Biochemist: Which surface does this minibinder cover on its target, a bacterial ribbon-helix-helix CopG domain-containing protein?

The target is: MKKEELIASRVPPDLAADLRRLEEVEHLDRSTAVRRLLYSGIREWKLEHAGKLYRENRITLARAAEDAGVPVREMMEYMKREKIPVQYDLEDFEHDLKGIYGRLGTKSSAS

The starting binder is: SELKEELIEELKEIFERHKKNGDPLSPLLIELYIVLEDRIEEMPEKLSKEEVEEIAKEVKKIMKEKLKEFEKAEKERKKKKKKQ

Backbone model:
Amino acid sequence: MKKEELIASRVPPDLAADLRRLEEVEHLDRSTAVRRLLYSGIREWKLEHAGKLYRENRITLARAAEDAGVPVREMMEYMKREKIPVQYDLEDFEHDLKGIYGRLGTKSSAS
Amino acid sequence: SELKEELIEELKEIFERHKKNGDPLSPLLIELYIVLEDRIEEMPEKLSKEEVEEIAKEVKKIMKEKLKEFEKAEKERKKKKKKQ
């Protein structure tokens, strides 16, 4: 309860008008609309930041996904979309395959 | 099973397409992972234990065989470039 923070900022009239239009179209109150936009923007920033560090060879693919808060598959899709070369070797692949075989195993019901 | 056969054929096509294109290993592995994850997610939750085991066995077999072949082909391409 006490851990919520108030964020306030003055915005240009054209941005305010666009925000009001989004609220009307999406049927959202101001607080919900702003929160949704902040989550989306920060998520995109996390992907961009992790992607930059990865491109600079400062972190691994797995660490980039962790830092961005997304599954490795989603980080790979981002890297492909942004044309960032991915260093994904056999060791990485074999590790990820273990997870896939585990999920396949759950497809058989005991009942 | 149809699920197994369709998956195995799709995996083989991915290997052949990347091999034909002369692609390096990484893009192949990425596509294999993405396709496998999607197909497993799409599978029904009520497969028999035997079907699950058979699918896992055939996928492991294909991965082992085709990856070895792909790496061998990639190594041969690098040798030709180095000797030129």

Structural biologist: It covers the target's last helix, from Leu90 past Lys107, the loop before it, and a helical patch around Arg73 and Met76. The binder uses its second and third helices and their connecting loop. Every structure and outcome here is predicted, and none is measured.

Biochemist: Each step mutates the best design so far, the parent. The first makes Ser26Phe and Tyr33Arg in binder helix 2. Ser26 hydrogen-bonds to the target backbone at Val86 and Tyr88, while Tyr33 lies against Met76, Phe93, Asp96 and Ile100. What happens?

Structural biologist: Predicted affinity falls, so the parent stays. Phe26 touches Val86 and Tyr88 without the hydrogen bonds. Arg33 keeps Phe93 and forms a salt bridge with Asp96, but leaves Met76 and Ile100. The charge pair probably cannot repay those losses.

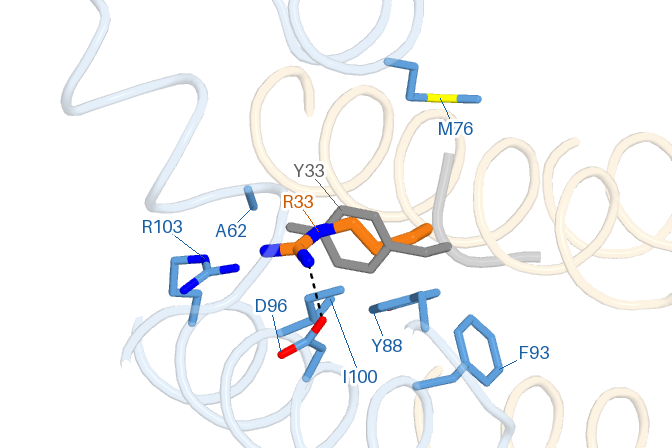
Tyr33Arg near target Phe93 and Asp96, with the old side chain gray, the new one orange and target residues blue. Each close-up shows one of several predicted models, with close polar atoms joined by dashes; the description keeps to bonds found in a majority of the models.

Biochemist: What about Leu25Phe and Glu37Arg in the same helix? Leu25 touches target Leu90, and Glu37 meets Arg73 and pairs with Arg103.

Structural biologist: They come out far behind in the prediction, with no reliable placement from which to read contacts. Arginine beside two target arginines may be repelled, though Phe25 could contribute too.

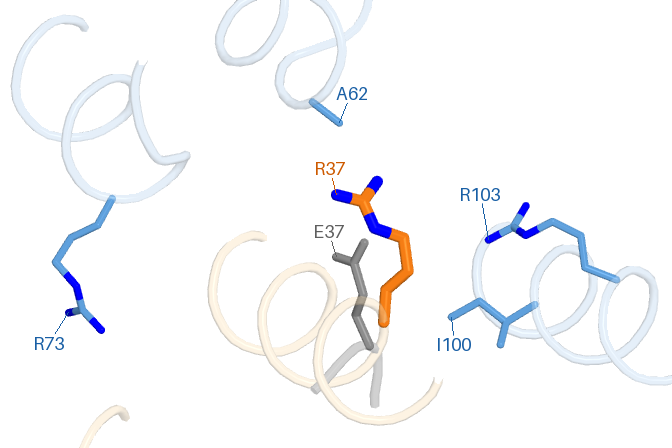
Glu37Arg with target Arg73 and Arg103.

Biochemist: Next is Tyr33Phe, at that site between target Met76 and Ile100, with Leu67Ala in helix 3, where leucine touches target Leu90 and Phe93.

Structural biologist: Predicted affinity falls sharply, and the binder's position becomes uncertain. Losing the hydroxyl, the leucine's hydrophobic bulk, or both may loosen the fit around Phe93.

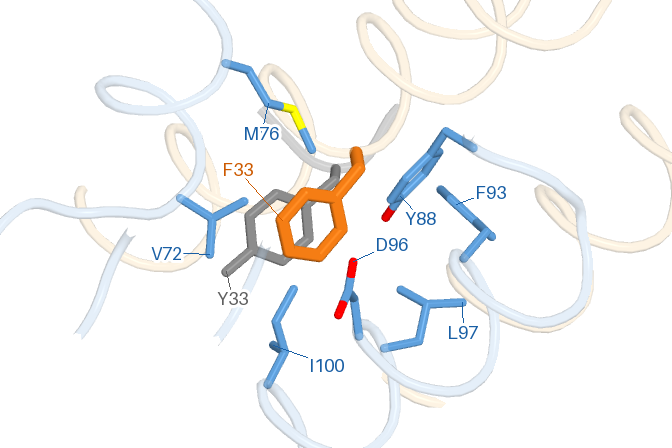
Tyr33Phe among target Met76, Phe93, Asp96 and Ile100.

Biochemist: And Glu41Met with Lys60Arg? Glu41 in helix 2 grazes target Lys107, and Lys60 in helix 3 rests on Tyr101.

Structural biologist: The pair is expected to hurt badly. No dependable complex emerges, and the modest original contacts don't explain so large a loss.

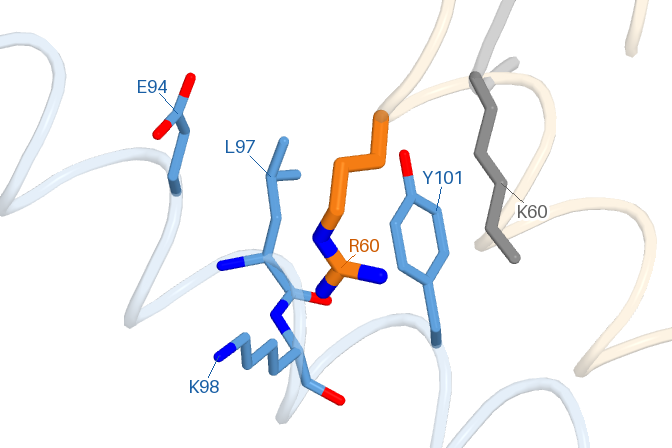
Lys60Arg overlaid on the parent's pose, near target Leu97 and Tyr101.

Biochemist: Binder Leu29 sits against target Tyr88, Asp89, Leu90 and Phe93. How does Leu29Asn fare with Glu37Leu, which replaces Arg103's partner?

Structural biologist: Far behind in the prediction, without a settled binding mode. Asparagine probably suits that largely hydrophobic patch poorly, and leucine cannot make the salt bridge.

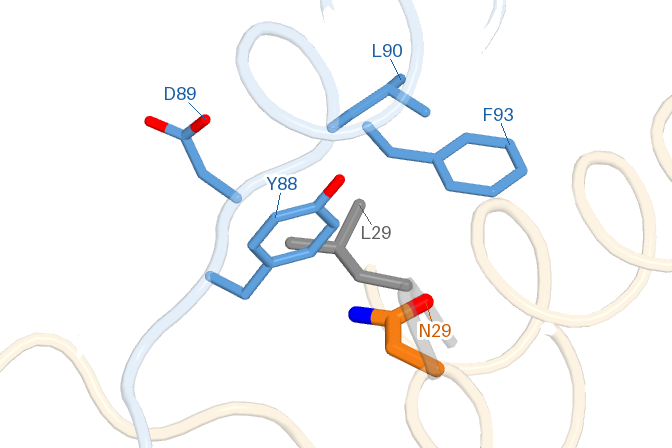
Leu29Asn with target Tyr88, Asp89, Leu90 and Phe93.

Biochemist: Then come Ile40Val and Lys60Pro. Ile40 in helix 2 touches target Arg103 and Leu104, and its backbone bonds to Lys107. Lys60 is the Tyr101 contact.

Structural biologist: Predicted affinity falls. Val40 touches Ile100 and Leu104, and Pro60 meets Leu97. In the binder's loop, Met43 loses its hydrogen bond to Lys107 and Glu45 its salt bridge. That looser hold may be the cost, though neither mutation is isolated.

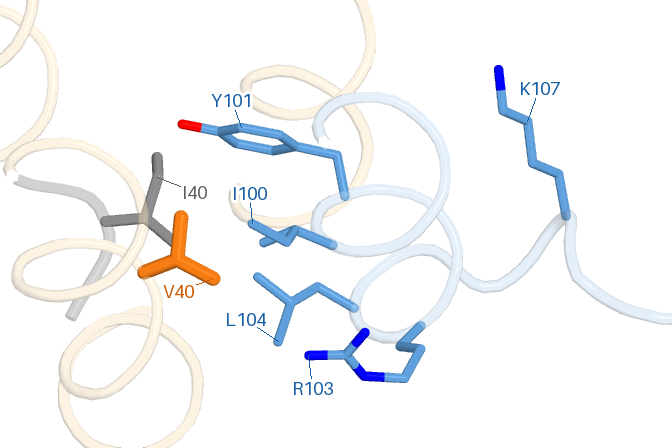
Ile40Val near target Ile100, Leu104 and Lys107.

Biochemist: What of Lys46Arg, at a loop residue that only brushes target Lys107, with Lys60Glu, reversing the charge beside Tyr101?

Structural biologist: That comes out behind in the prediction. Neither new residue keeps a stable target contact, and the binder shifts, with its Leu36 moving from Ile100 to Leu97. Losing the packing between position 60 and Tyr101 may contribute.

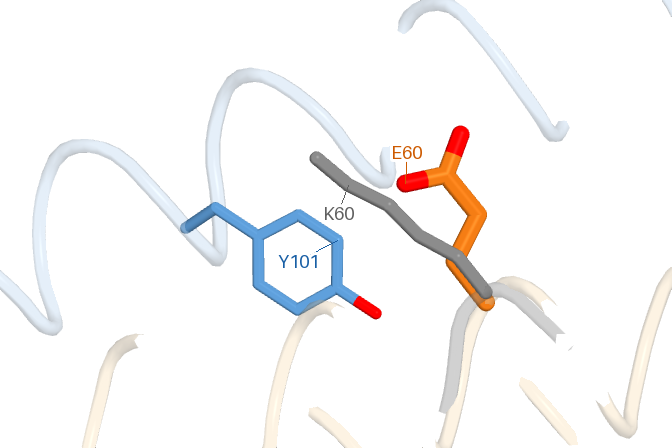
Lys60Glu and target Tyr101, with the parent overlaid on the new pose.

Biochemist: Leu32 in helix 2 leans on target Phe93. Suppose we take Leu32Trp with Glu41Asp, at the fringe near Lys107.

Structural biologist: Predicted affinity falls steeply, and no arrangement is trustworthy. Tryptophan may crowd Phe93, but I can't separate that from the effect of shortening the acid.

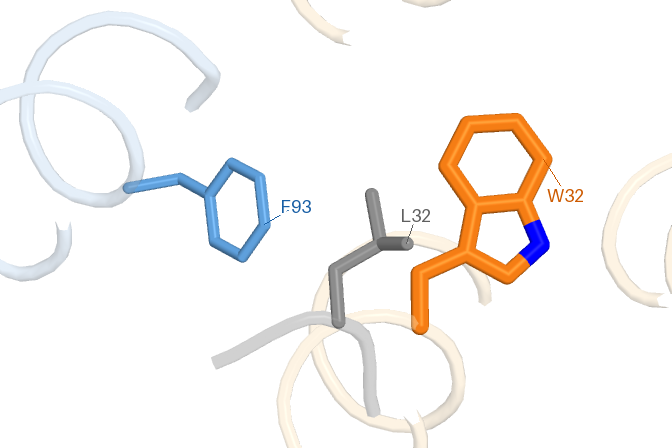
Leu32Trp beside target Phe93.

Biochemist: How about Leu47Thr and Leu67Phe? Leu47 in the loop lies against target Lys107, their backbones hydrogen-bonded, while Leu67 covers Leu90 and Phe93.

Structural biologist: They are expected to hurt greatly, leaving the complex poorly defined. Threonine's branching near the backbone might disturb the loop, and a rigid ring might fit poorly where leucine sits.

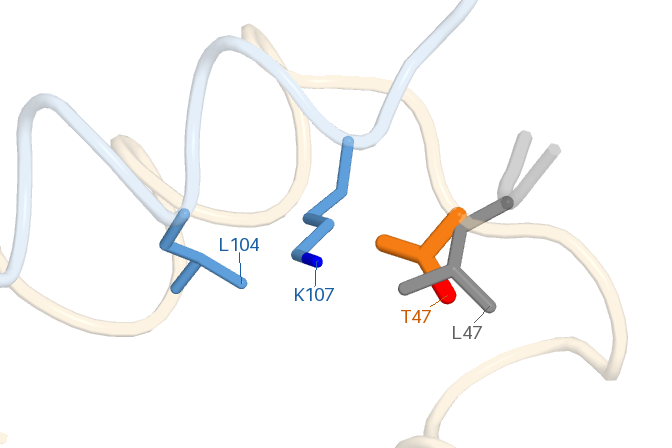
Leu47Thr overlaid on the parent's pose, near target Leu104 and Lys107.

Biochemist: The next step pairs Ile40Leu, at the contact with target Arg103 and Leu104, with Lys60Glu, facing Tyr101.

Structural biologist: The prediction puts it far behind and cannot place it reliably. Both variants carrying Lys60Glu lose, which casts suspicion on glutamate, while leucine's different shape may add to the cost.

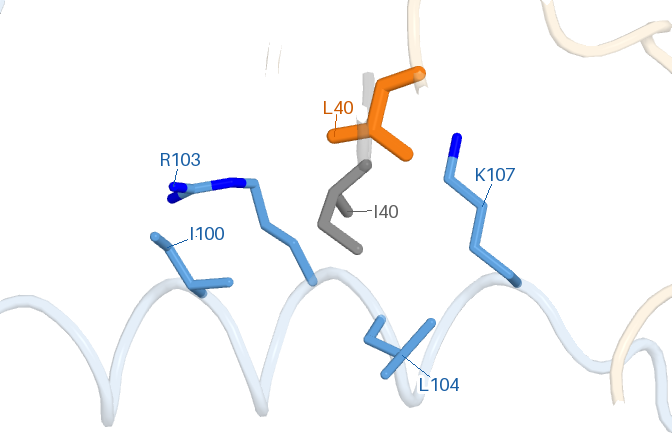
Ile40Leu overlaid on the parent's pose, near target Ile100, Arg103 and Leu104.

Biochemist: And Ile30Trp with Lys49Thr? Ile30 in helix 2 nestles against target Met76, Val86 and Tyr88. Lys49 in helix 3 scarcely reaches Ser108.

Structural biologist: There is a large fall in predicted affinity, with no clear docking. Tryptophan may be too big for that hydrophobic recess, although threonine could also unsettle helix 3.

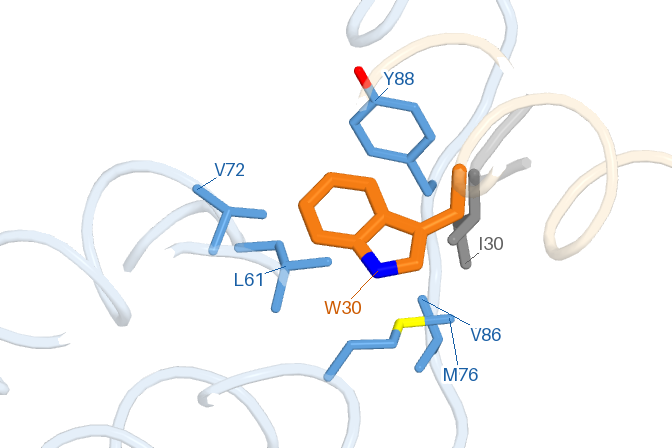
Ile30Trp among target Met76, Val86 and Tyr88.

Biochemist: Binder Tyr33 and Leu67 both touch target Phe93. What do Tyr33Trp and Leu67Ile do?

Structural biologist: Together they are expected to hurt severely, and the new contacts are uncertain. A larger ring and a differently branched side chain may disrupt the packing around Phe93.

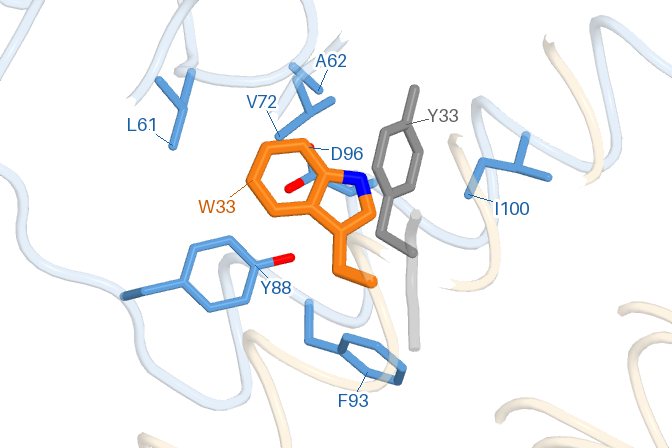
Tyr33Trp near target Tyr88, Phe93, Asp96 and Ile100.

Biochemist: Now Ser26Lys and Glu71Arg. Ser26 bonds to the target backbone at Val86 and Tyr88, and Glu71 in helix 3 skims Leu90.

Structural biologist: Predicted affinity rises, and this becomes the parent. Lys26 bonds to the Val86 backbone and lies along Tyr88, while Arg71 still only skims Leu90. Binder Tyr33, Ile34 and Glu37 gain contacts with Tyr88, Arg73 and Val72, respectively. Lysine may help by combining a hydrogen-bond donor with a long nonpolar stem, though Arg71 could share the credit.

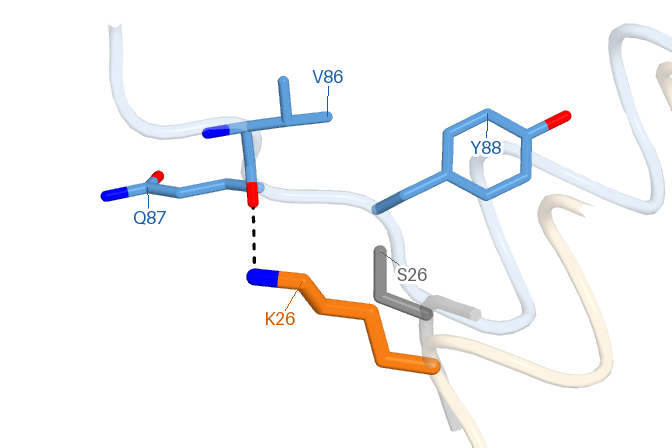
Ser26Lys with target Val86, Gln87 and Tyr88.

Biochemist: From that parent, what about Lys26Met, at the bond to target Val86, and Leu29Trp, in the patch from Tyr88 to Phe93?

Structural biologist: They land far behind in the prediction, with no convincing complex. Methionine's side chain cannot donate that hydrogen bond, and tryptophan may overfill the leucine's space.

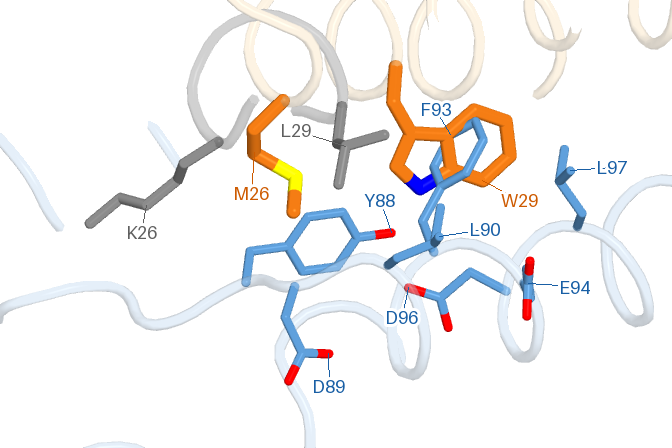
Leu29Trp and Lys26Met overlaid on the parent's pose, near target Tyr88, Leu90 and Phe93.

Biochemist: And Glu37Ala with Leu67Tyr? In this parent, Glu37 bonds to the target's Val72 backbone and pairs with Arg103, and Leu67 touches Phe93.

Structural biologist: Predicted affinity falls. Ala37 hardly reaches Val72 and Ile100, Tyr67 rests on Leu90 instead of Phe93, and binder Val52 loses Lys107 and Ser108. Giving up the glutamate's polar interactions is a plausible cause.

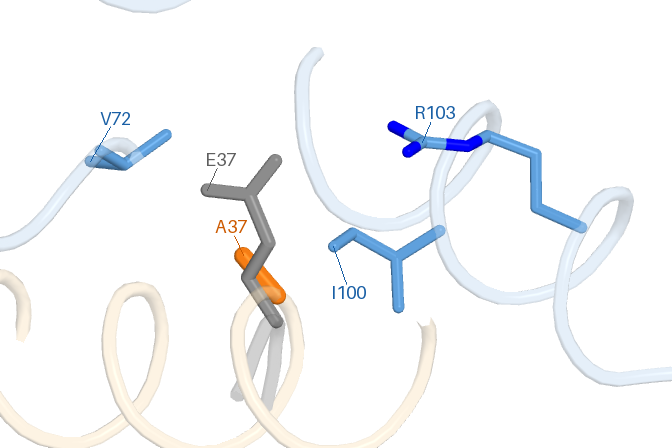
Glu37Ala with target Val72, Ile100 and Arg103.

Biochemist: Next are Ile40Gln and Leu47Met. Ile40 now touches target Ile100, Arg103 and Leu104, and both binder residues bond through their backbones to Lys107.

Structural biologist: This is expected to hurt a great deal, and the binding geometry is unresolved. A polar amide probably suits Ile100 and Leu104 poorly, and methionine may alter the loop's fit.

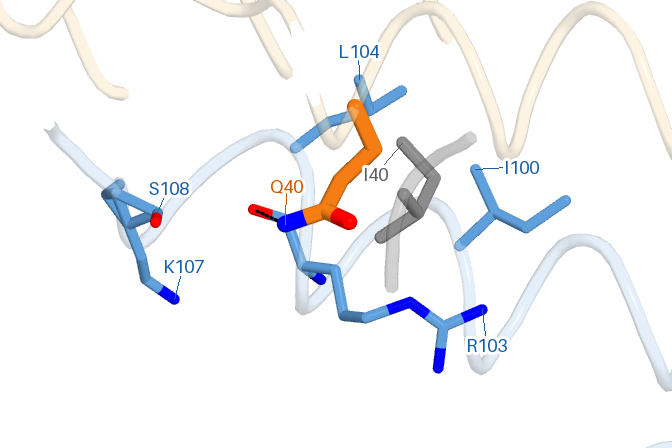
Ile40Gln near target Ile100, Arg103, Leu104 and Lys107.

Biochemist: What about Leu29Gln and Glu41Asp? Leu29 still covers the target patch from Tyr88 to Phe93, and in this parent Glu41 forms a salt bridge with Arg103.

Structural biologist: Predicted affinity falls a long way, with no credible placement. Glutamine, like asparagine, brings polarity to a greasy site, and the shorter aspartate may struggle to reach Arg103.

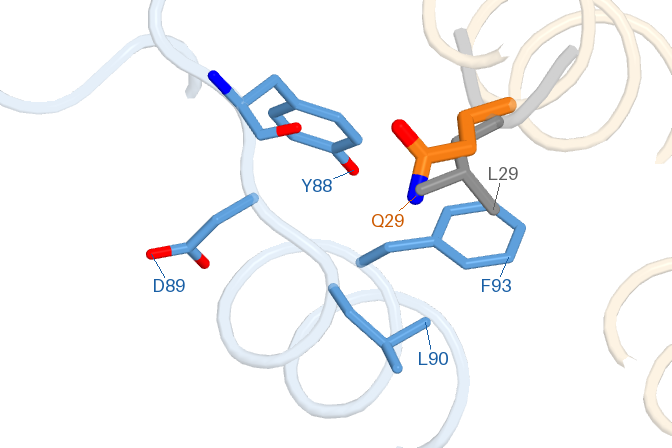
Leu29Gln with target Tyr88, Asp89, Leu90 and Phe93.

Biochemist: And Ile30Leu with Lys60Pro? Here Ile30 touches target Met76 and Tyr88, and Lys60 rests on Tyr101.

Structural biologist: The pair comes out ahead in the prediction and is kept. Leu30 holds Met76 and Tyr88 and adds Val86, while Pro60 sits against Tyr101. Leucine may fill the recess better. Proline usually strains a helix and also appears in a losing step, so its contribution is unclear.

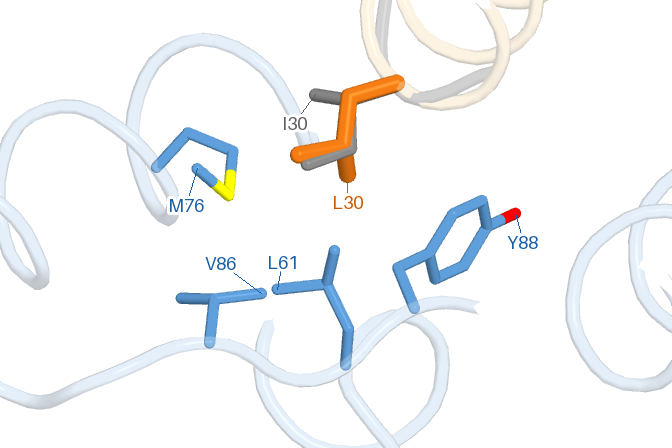
Ile30Leu among target Leu61, Met76, Val86 and Tyr88.

Biochemist: Which design is best overall?

Structural biologist: That one, carrying Ser26Lys, Ile30Leu, Lys60Pro and Glu71Arg. It comes out far ahead of the start in the prediction, with a confidently modelled interface.

Its sequence is: SELKEELIEELKEIFERHKKNGDPLKPLLLELYIVLEDRIEEMPEKLSKEEVEEIAKEVPKIMKEKLKEFRKAEKERKKKKKKQ

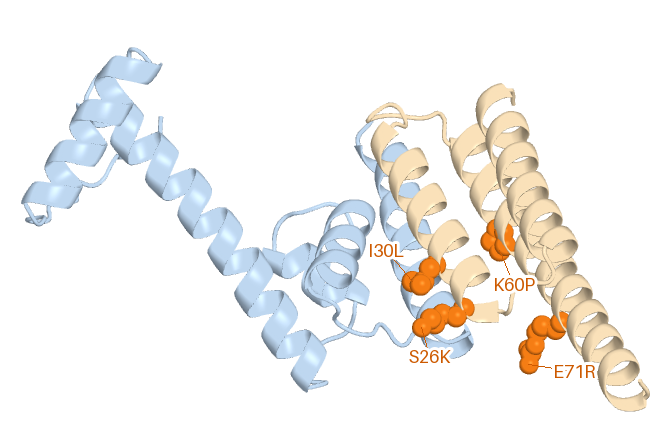
The final complex, with the target pale blue, the binder pale orange and side chains that differ from the start as orange spheres.

Biochemist: So what does this target want from a binder?

Structural biologist: The predictions favor a closely fitted hydrophobic face on helix 2. Binder Leu29 and Leu32 cover target Phe93, Leu30 meets Met76, Val86 and Tyr88, Tyr33 spans Tyr88 to Ile100, and Ile40 lies on Ile100 and Leu104. Around that face they favor a hydrogen-bond donor such as lysine at binder position 26 for the Val86 backbone, and acids at 37 and 38 for Arg103 and Arg73. The binder's loop holds Lys107, notably through Leu47, while helix 3 supplies nonpolar cover: Val52 and Ile55 on Leu104, Pro60 on Tyr101, and Met63 on Phe93 and Leu97.

Because the mutations come in pairs, blame for any one is an inference. Still, the predictions favor avoiding tryptophan at binder positions 29, 30, 32 and 33, polar amides at 29 and 40, glutamate at 60, and loss of the acid at 37.